User: The target is an enamine/imine deaminase from Betaproteobacteria: MSISTSGPVTRHHVGARLSEIAIHHGTVYLAGQIPENSPGADMRVQTEEVLCHVERLLNEAGSSKAHILMCQIFIREAQDIAAMNAVWDAWIVPGHTPPRATVIAPAINPDYRIEVIVTAAQIAAD

The starting binder is a nanobody: QVQLVESGGGLVQVGGSLRLSCVVSGSVDSILFLGWYRQAPGKRREMVADIIGNGNLDYAGSVKGRFTISRDNAKKTSYLQMNNVKPEDTGVYYCRLFSSGIYWGQGTQVTVSS

This is the structural model for those sequences.
């Protein structure tokens, strides 16, 4: 894969409609992460998959789940929030919890209960 | 590689008991969830019971008071004790693990007959 370094923005997994990752001045922006491999599964399984996607992409971009600057979570139904939080609470790094917003905003695909948008800081090189 | 192998499934009479086992092999980072899902014919997989990282237990409402999940860390094994089984408990039972990835066993059939 060819990565452009000519401008101030670096992109990974560049598709026709979106890039999965954009990096600018040490800040990582991820495309919205969806449970594409677990459609119709319960909220626990879908949240697990989405957080696995987030962690994988952050690591690829030189970041980590301990370096998240903002996390926006969109869920389909209010009754799923406890299941989502159970996975989230087990997944986050104590002392490095990010700012987070969770709102009801149904994804277009009815089989998706959750979508997550993350920005993060790259790990500083010493 | 992480592998999960279930055993203990089979035929059980209504009101009877059955114990499922799931052996975890391979190198696993911090386990966040270790538990059991089931899939009845024509239905989606549903949660049955989970052990959350620090040992907290969670159960589906339909099995509370009848099923008990436990684990033996030395044997890297999860157990699902199924008591007072009902016809609606029939299905394929899958062990699952969440850590740095999501892992599923191949499933073990439980059939409740009268």
């Amino acid at each position: 894969m060819s990565i452009s370094t000519s401008g101030p923005v670096t992109r990974h997994h560049v598709g026709a409609r979106l890039s999965e990752i954009a990096i600018h001045h040490g800040t990582v922006y991820l495309a919205g992460q969806i449970p594409e491999n677990s459609p119709g599964a319960d909220m626990r399984v879908q949240t697990e998959e989405v957080l696995c996607h987030v962690e994988r992409l952050l690591n690829e971009a030189g970041s980590s789940k301990a370096h998240i600057l903002m996390c926006q979570i969109f869920i389909r139904e209010a009754q799923d929030i406890a299941a989502m939080n159970a996975v989230w609470d087990a997944w986050i790094v104590p002392g490095h919890t990010p700012p987070r917003a969770t709102v009801i905003a149904p994804a277009i695909n009815p089989d998706y209960r959750i979508e997550v948008i993350v920005t993060a800081a790259q790990i500083a090189a010493d | 590689q992480v592998q999960l192998v279930e055993s203990g499934g089979g035929l059980v009479q209504v009101g009877g008991s059955l114990r499922l086992s799931c052996v975890v092999s391979g190198s696993v980072d911090s386990i966040l969830f270790l538990g059991w899902y089931r899939q009845a014919p024509g239905k989606r997989r549903e949660m049955v019971a989970d052990i959350i990282g620090n040992g907290n237990l969670d159960y589906a409402g339909s099995v509370k008071g009848r099923f008990t999940i436990s684990r033996d860390n030395a044997k890297k094994t999860s157990y699902l004790q199924m008591n007072n089984v009902k016809p609606e408990d029939t299905g394929v039972y899958y062990c699952r693990l969440f850590s740095s990835g999501i892992y599923w066993g191949q499933g073990t059939q439980v059939t409740v007959s009268s």

Where does it sit?

Reply: On a largely helical patch. Every structure and binding effect described here is computed, not measured. Numbering runs sequentially along each chain, not by an antibody scheme.

In the binder's CDR1, L32 lies against target A90 and W91, and F33 against target R44, V87 and A90. CDR2's D50 and D58 form salt bridges with target R44. In CDR3, R96 pairs with target E48, F98 rests on target E48, C52 and V87, and I102 meets target E48 and E49. The framework covers target G40, D42 and V45.

User: With that design as the current lead, how does the binder change I52->F + I102->L alter recognition?

Reply: Predicted recognition worsens. Binder I52 has no stable contact beforehand, while I102 lies along target E48 and E49. The variant cannot be placed reliably, so contacts do not explain the loss, and neither mutation can be singled out.

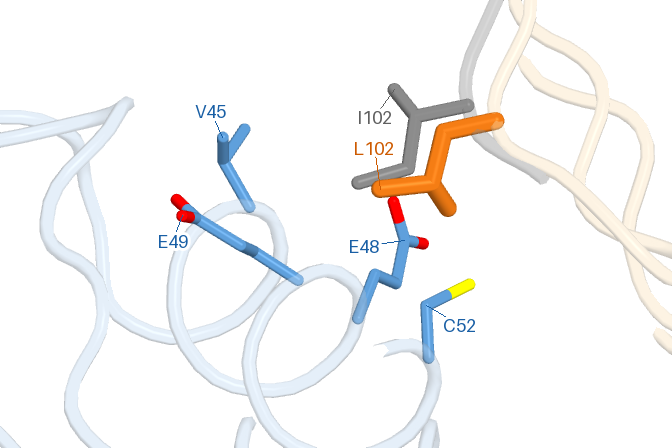
Binder I102->L, with the old side chain in gray, the new one in orange, and target V45, E48, E49 and C52 in blue. Only one of the repeated predictions is pictured each time, with dashes for its possible hydrogen bonds; a bond that most other predictions lack is treated as absent in the text.

User: Does F33->Y reduce the binder's affinity?

Reply: Yes, predicted affinity drops sharply. Tyrosine adds a hydroxyl to a ring that sits against target R44, V87 and A90. There may be no room or partner for that group, though no dependable pose emerges to confirm this.

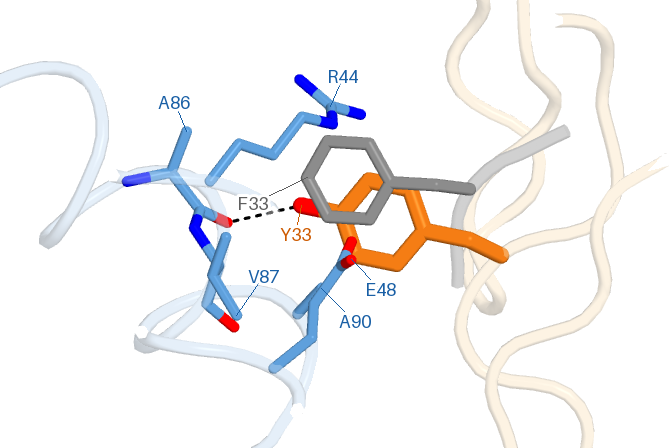
Binder F33->Y beside target R44, E48, A86, V87 and A90.

User: Is complex formation favoured or disfavoured by L32->V?

Reply: Disfavoured, by prediction. The leucine reaches target A90 and W91. Valine is shorter and branches nearer the backbone, so it may miss that nonpolar surface, but its placement is uncertain.

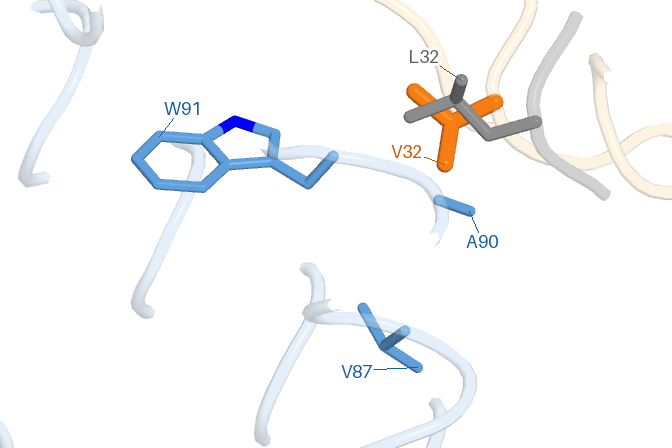
Binder L32->V near target V87, A90 and W91.

User: Does L32->F + F33->R cost us anything in binding?

Reply: Yes, much of the predicted binding is lost, along with any clear pose. The original pair covers target V87, A90 and W91. A bulkier residue at binder 32 could crowd that surface, and arginine at 33 could repel target R44, but their effects cannot be separated.

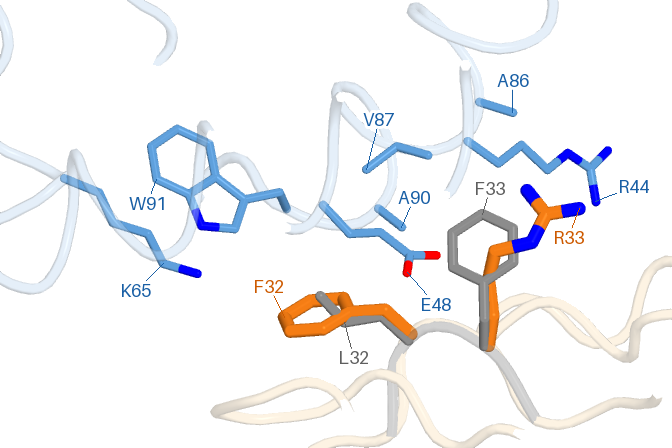
Binder L32->F + F33->R laid onto the earlier design's pose, with target residues including R44, V87, A90 and W91.

User: If F33->D were the only difference from the current lead, would binding remain the same?

Reply: No, it is expected to fall steeply. Although target R44 offers a nearby positive charge, the variant finds no convincing arrangement. Aspartate probably suits the nonpolar target V87 and A90 poorly, since burying a carboxylate means stripping away its water.

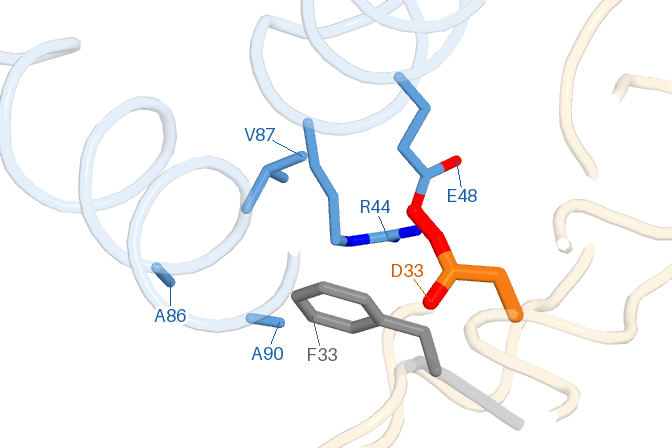
Binder F33->D with target R44, E48, A86, V87 and A90.

User: Does R96->S + F98->Y strengthen or weaken the complex?

Reply: It greatly weakens the modelled complex, leaving its geometry unresolved. Serine cannot replace the arginine's salt bridge to target E48, and tyrosine brings a hydroxyl to the ring resting on target C52 and V87. Either could be responsible.

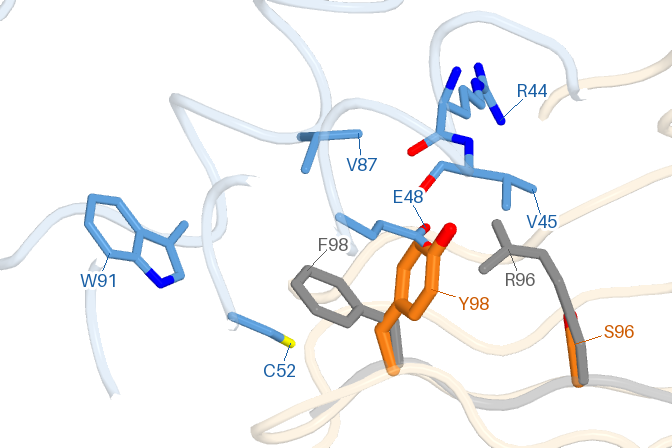
Binder R96->S + F98->Y superimposed on the earlier design's pose, with target residues including E48, C52, V87 and W91.

User: How does G101->F + I102->N alter the way the binder recognises the target?

Reply: Predicted recognition becomes much worse. In the current lead, G101 grazes target C52 and I102 lies on target E48 and E49. Replacing glycine may strain the loop, and asparagine may sacrifice nonpolar packing, but no trustworthy pose settles the matter.

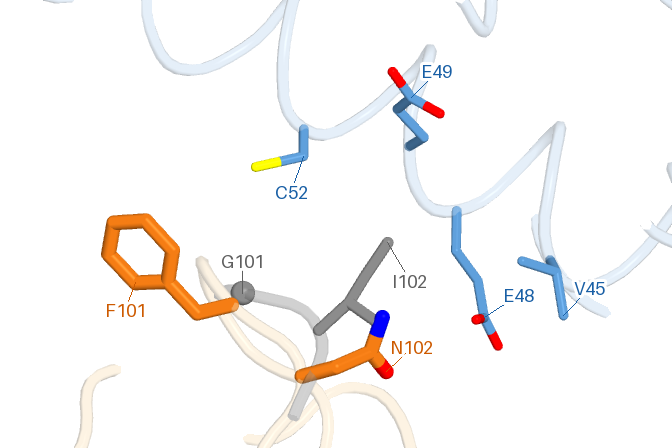
Binder G101->F + I102->N near target V45, E48, E49 and C52.

User: Does F33->I + I102->L reduce affinity?

Reply: No, it raises predicted affinity greatly, and this variant becomes the current lead. Binder I33 keeps the contact with target V87 but gives up target R44 and A90, while L102 keeps target E48 and leaves E49. Binder F98 now also reaches target W91. A smaller hydrophobic residue at 33 may let that ring seat better, although this comparison alone cannot divide the credit.

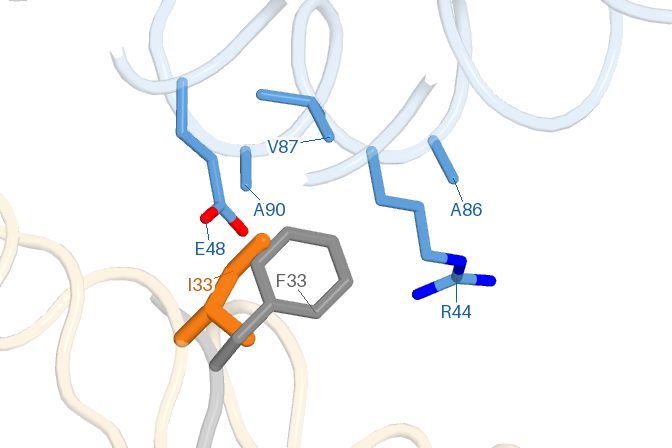
Binder F33->I among target R44, E48, A86, V87 and A90.

User: Is complex formation favoured or disfavoured by R96->Q + S100->N?

Reply: Disfavoured in the prediction. Glutamine relieves the closeness of binder R96 to the like-charged target R44, but trades the salt bridge with target E48 for a hydrogen bond. N100 loses serine's light touch on target C52 and E55. Elsewhere, binder I33 gains target A90, while Y37 loses its hydrogen bond and packing with target D42. The losses apparently outweigh the gains.

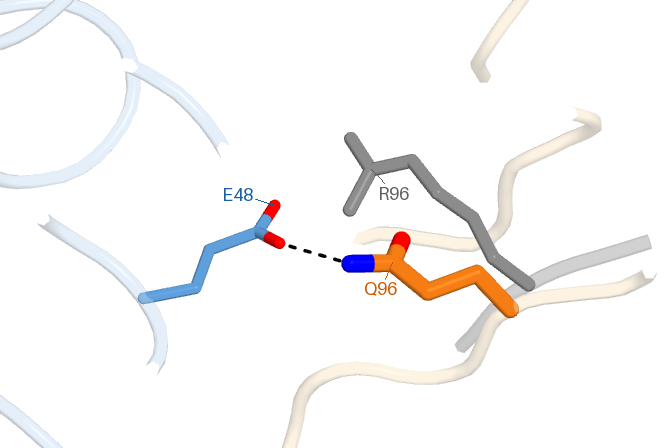
Binder R96->Q beside target E48.

User: Does N56->D cost us anything?

Reply: No, predicted binding holds about level. Neither residue at this CDR2 position keeps a contact with the target, which probably explains why the added charge matters little. The mutation is not carried forward.

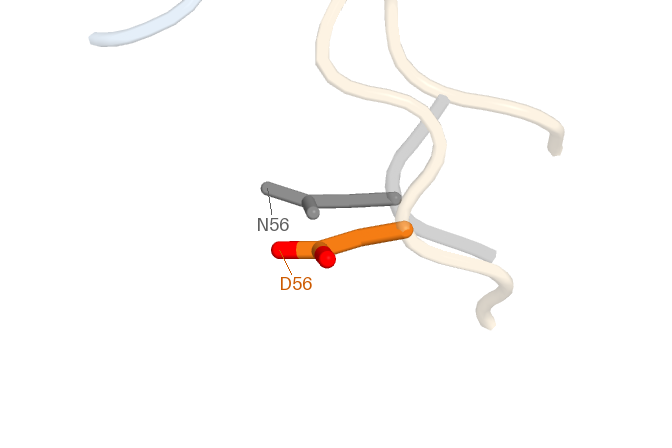
Binder N56->D, with no target residue close enough to be drawn.

User: If R96->Y were the only difference, would binding remain the same?

Reply: No, it is predicted to decrease. Tyrosine only brushes target E48, where arginine forms a salt bridge, and a new contact between binder I33 and target A90 does not compensate. This suggests that the charge pair is worth having even with target R44 nearby.

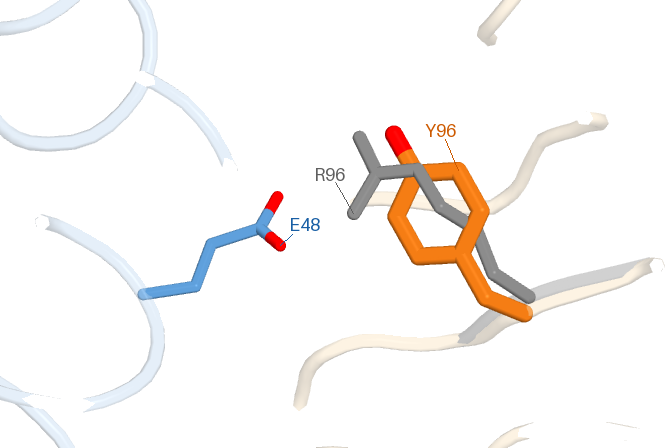
Binder R96->Y next to target E48.

User: Does G53->Y + S100->G strengthen or weaken the complex?

Reply: It weakens the predicted complex. Binder Y53 settles on target A90, which glycine only skims, while G100 stays near target C52 but loses serine's faint touch on E55. Binder I33 also gains target A90, and M47 gains target R44. The contacts do not explain the decline; removing one glycine and adding another might change the loops' preferred shapes.

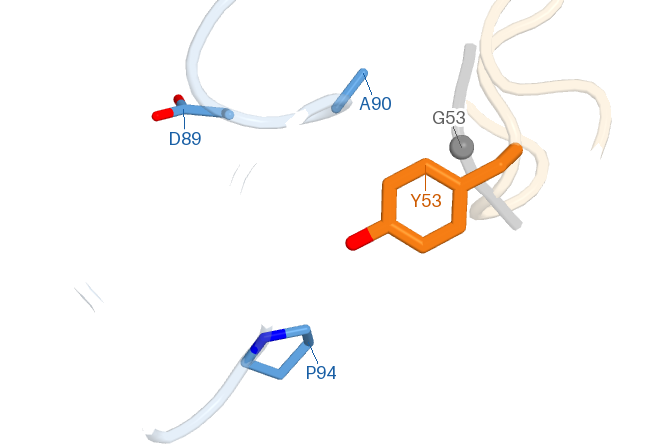
Binder G53->Y near target D89, A90 and P94.

User: How does F98->L alter recognition?

Reply: Computed recognition worsens severely. The phenylalanine spans target E48, C52, V87 and W91, whereas the leucine variant has no well-defined placement. Hydrophobicity alone seems insufficient here, and the ring's size and flat face probably matter.

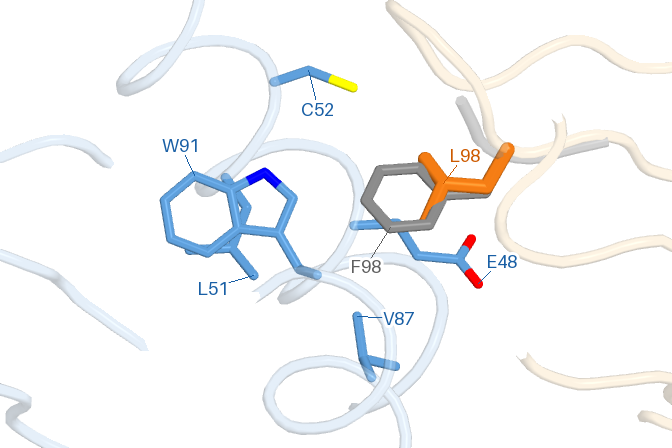
Binder F98->L laid onto the earlier design's pose, with target E48, L51, C52, V87 and W91.

User: Does S100->T reduce affinity?

Reply: No, predicted affinity stays about as it is. Threonine, like serine, only grazes target C52 and E55, so its extra methyl appears to add little. The current lead keeps S100.

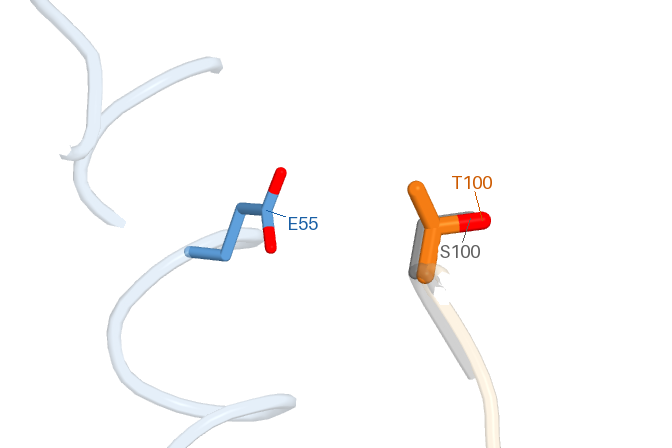
Binder S100->T beside target E55.

User: Is complex formation favoured or disfavoured by F98->E?

Reply: Strongly disfavoured, according to the prediction, with no credible pose. Glutamate removes the ring from target C52, V87 and W91 and would bring a negative charge near target E48. Lost packing and repulsion are both plausible causes.

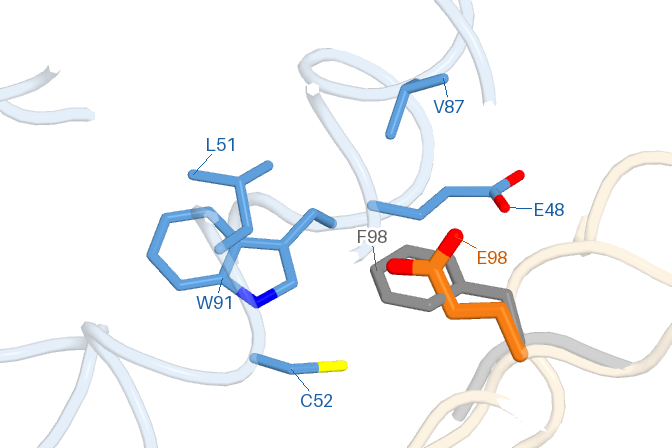
Binder F98->E overlaid on the earlier design's pose, with target E48, L51, C52, V87 and W91.

User: Does I33->F + G101->F cost us anything in binding?

Reply: Yes, the predicted loss is large. Binder F33 touches target R44 and E48 as well as V87, but F98 loses target W91. F101 merely skims target C52, as glycine does. This fits the idea that a ring at 33 hinders the seating of F98, although replacing the glycine may also contribute.

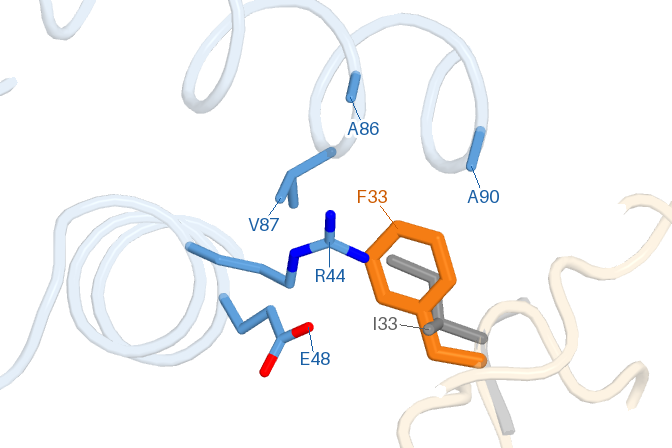
Binder I33->F with target R44, E48, A86, V87 and A90.

User: If I52->F were the only difference from the current lead, would binding remain the same?

Reply: No, it is predicted to increase, and this variant becomes the current lead. Isoleucine hardly reaches target R44, A86 and A90, whereas phenylalanine lies against both alanines, whose small side chains plausibly leave room for a ring. Binder I33 also gains target A90, and M47 gains target R44.

The earlier I52->F + I102->L variant, which falls below the starting design, differs from this one only in having F33. In this background, then, isoleucine at 33 makes the difference.

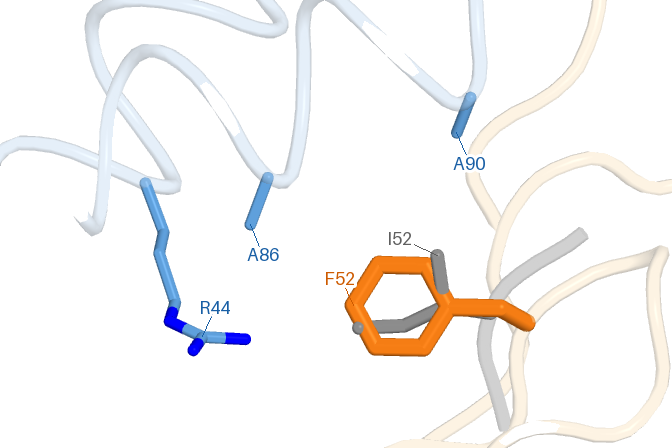
Binder I52->F beside target R44, A86 and A90.

User: Does L32->D + I33->G strengthen or weaken the complex?

Reply: It weakens the modelled complex drastically, and the binder's position becomes uncertain. In the current lead, L32 covers target W91 and I33 covers target V87 and A90. A charge at one position and no side chain at the other probably dismantle that hydrophobic contact.

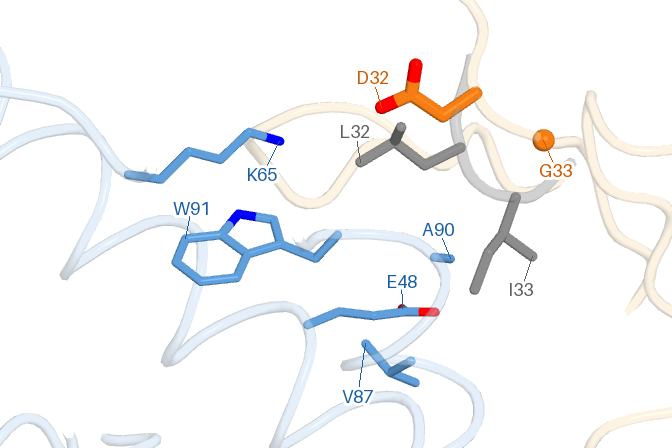
Binder L32->D + I33->G laid onto the earlier design's pose, with target E48, K65, V87, A90 and W91.

User: How does D58->E + F98->L alter recognition?

Reply: Predicted recognition is far poorer, with no reliable pose. F98->L is already very damaging alone in the previous lead, so it could account for the result. Whether the longer glutamate preserves the salt bridge from binder D58 to target R44 remains unknown.

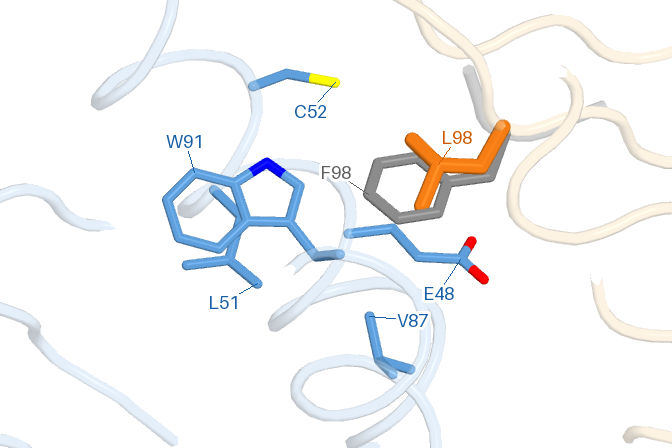
Binder F98->L near target E48, L51, C52, V87 and W91.

User: Which design comes out best overall?

Reply: The one carrying F33->I + I52->F + I102->L: QVQLVESGGGLVQVGGSLRLSCVVSGSVDSILILGWYRQAPGKRREMVADIFGNGNLDYAGSVKGRFTISRDNAKKTSYLQMNNVKPEDTGVYYCRLFSSGLYWGQGTQVTVSS

It is predicted to bind far better than the starting design, with moderate confidence in the modelled interface.

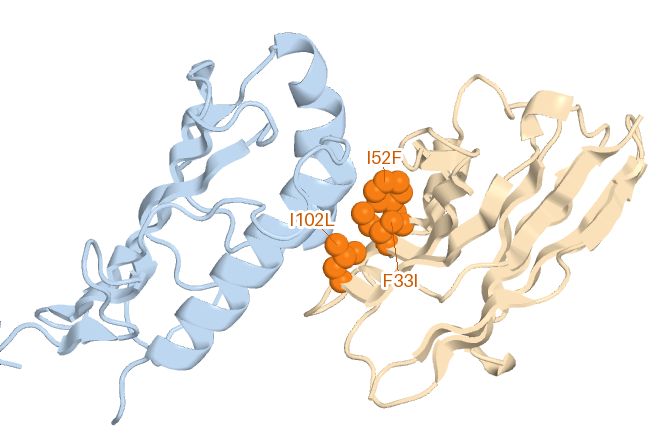
The whole final complex, with the target in pale blue, the binder in pale orange and the side chains that differ from the start as orange spheres.

User: What does this target want from a binder?

Reply: The predictions favour closely fitted hydrophobic side chains over target A86, V87, A90 and W91. On the binder, that means phenylalanine at 98, leucine at 32, a compact isoleucine at 33 and, given that isoleucine, phenylalanine at 52. L102 lies against target E48, but its own contribution is never isolated.

Around that core they favour complementary charge, particularly binder R96 opposite target E48. The best design also retains D50 and D58 against target R44, Y37 against target D42 and V45, and W104 against target V45, though none of these is tested alone. Conservative changes at binder 56 and 100 make little difference.

They argue against aromatic or charged residues at binder 33, shortening L32, giving up the ring at 98 and removing the charge at 96. Variants that put rings in place of binder G53 or G101 also fare worse, although always alongside another mutation. Extra contacts alone do not ensure better predicted binding; each side chain appears to need a good fit with its neighbours as well as with the target.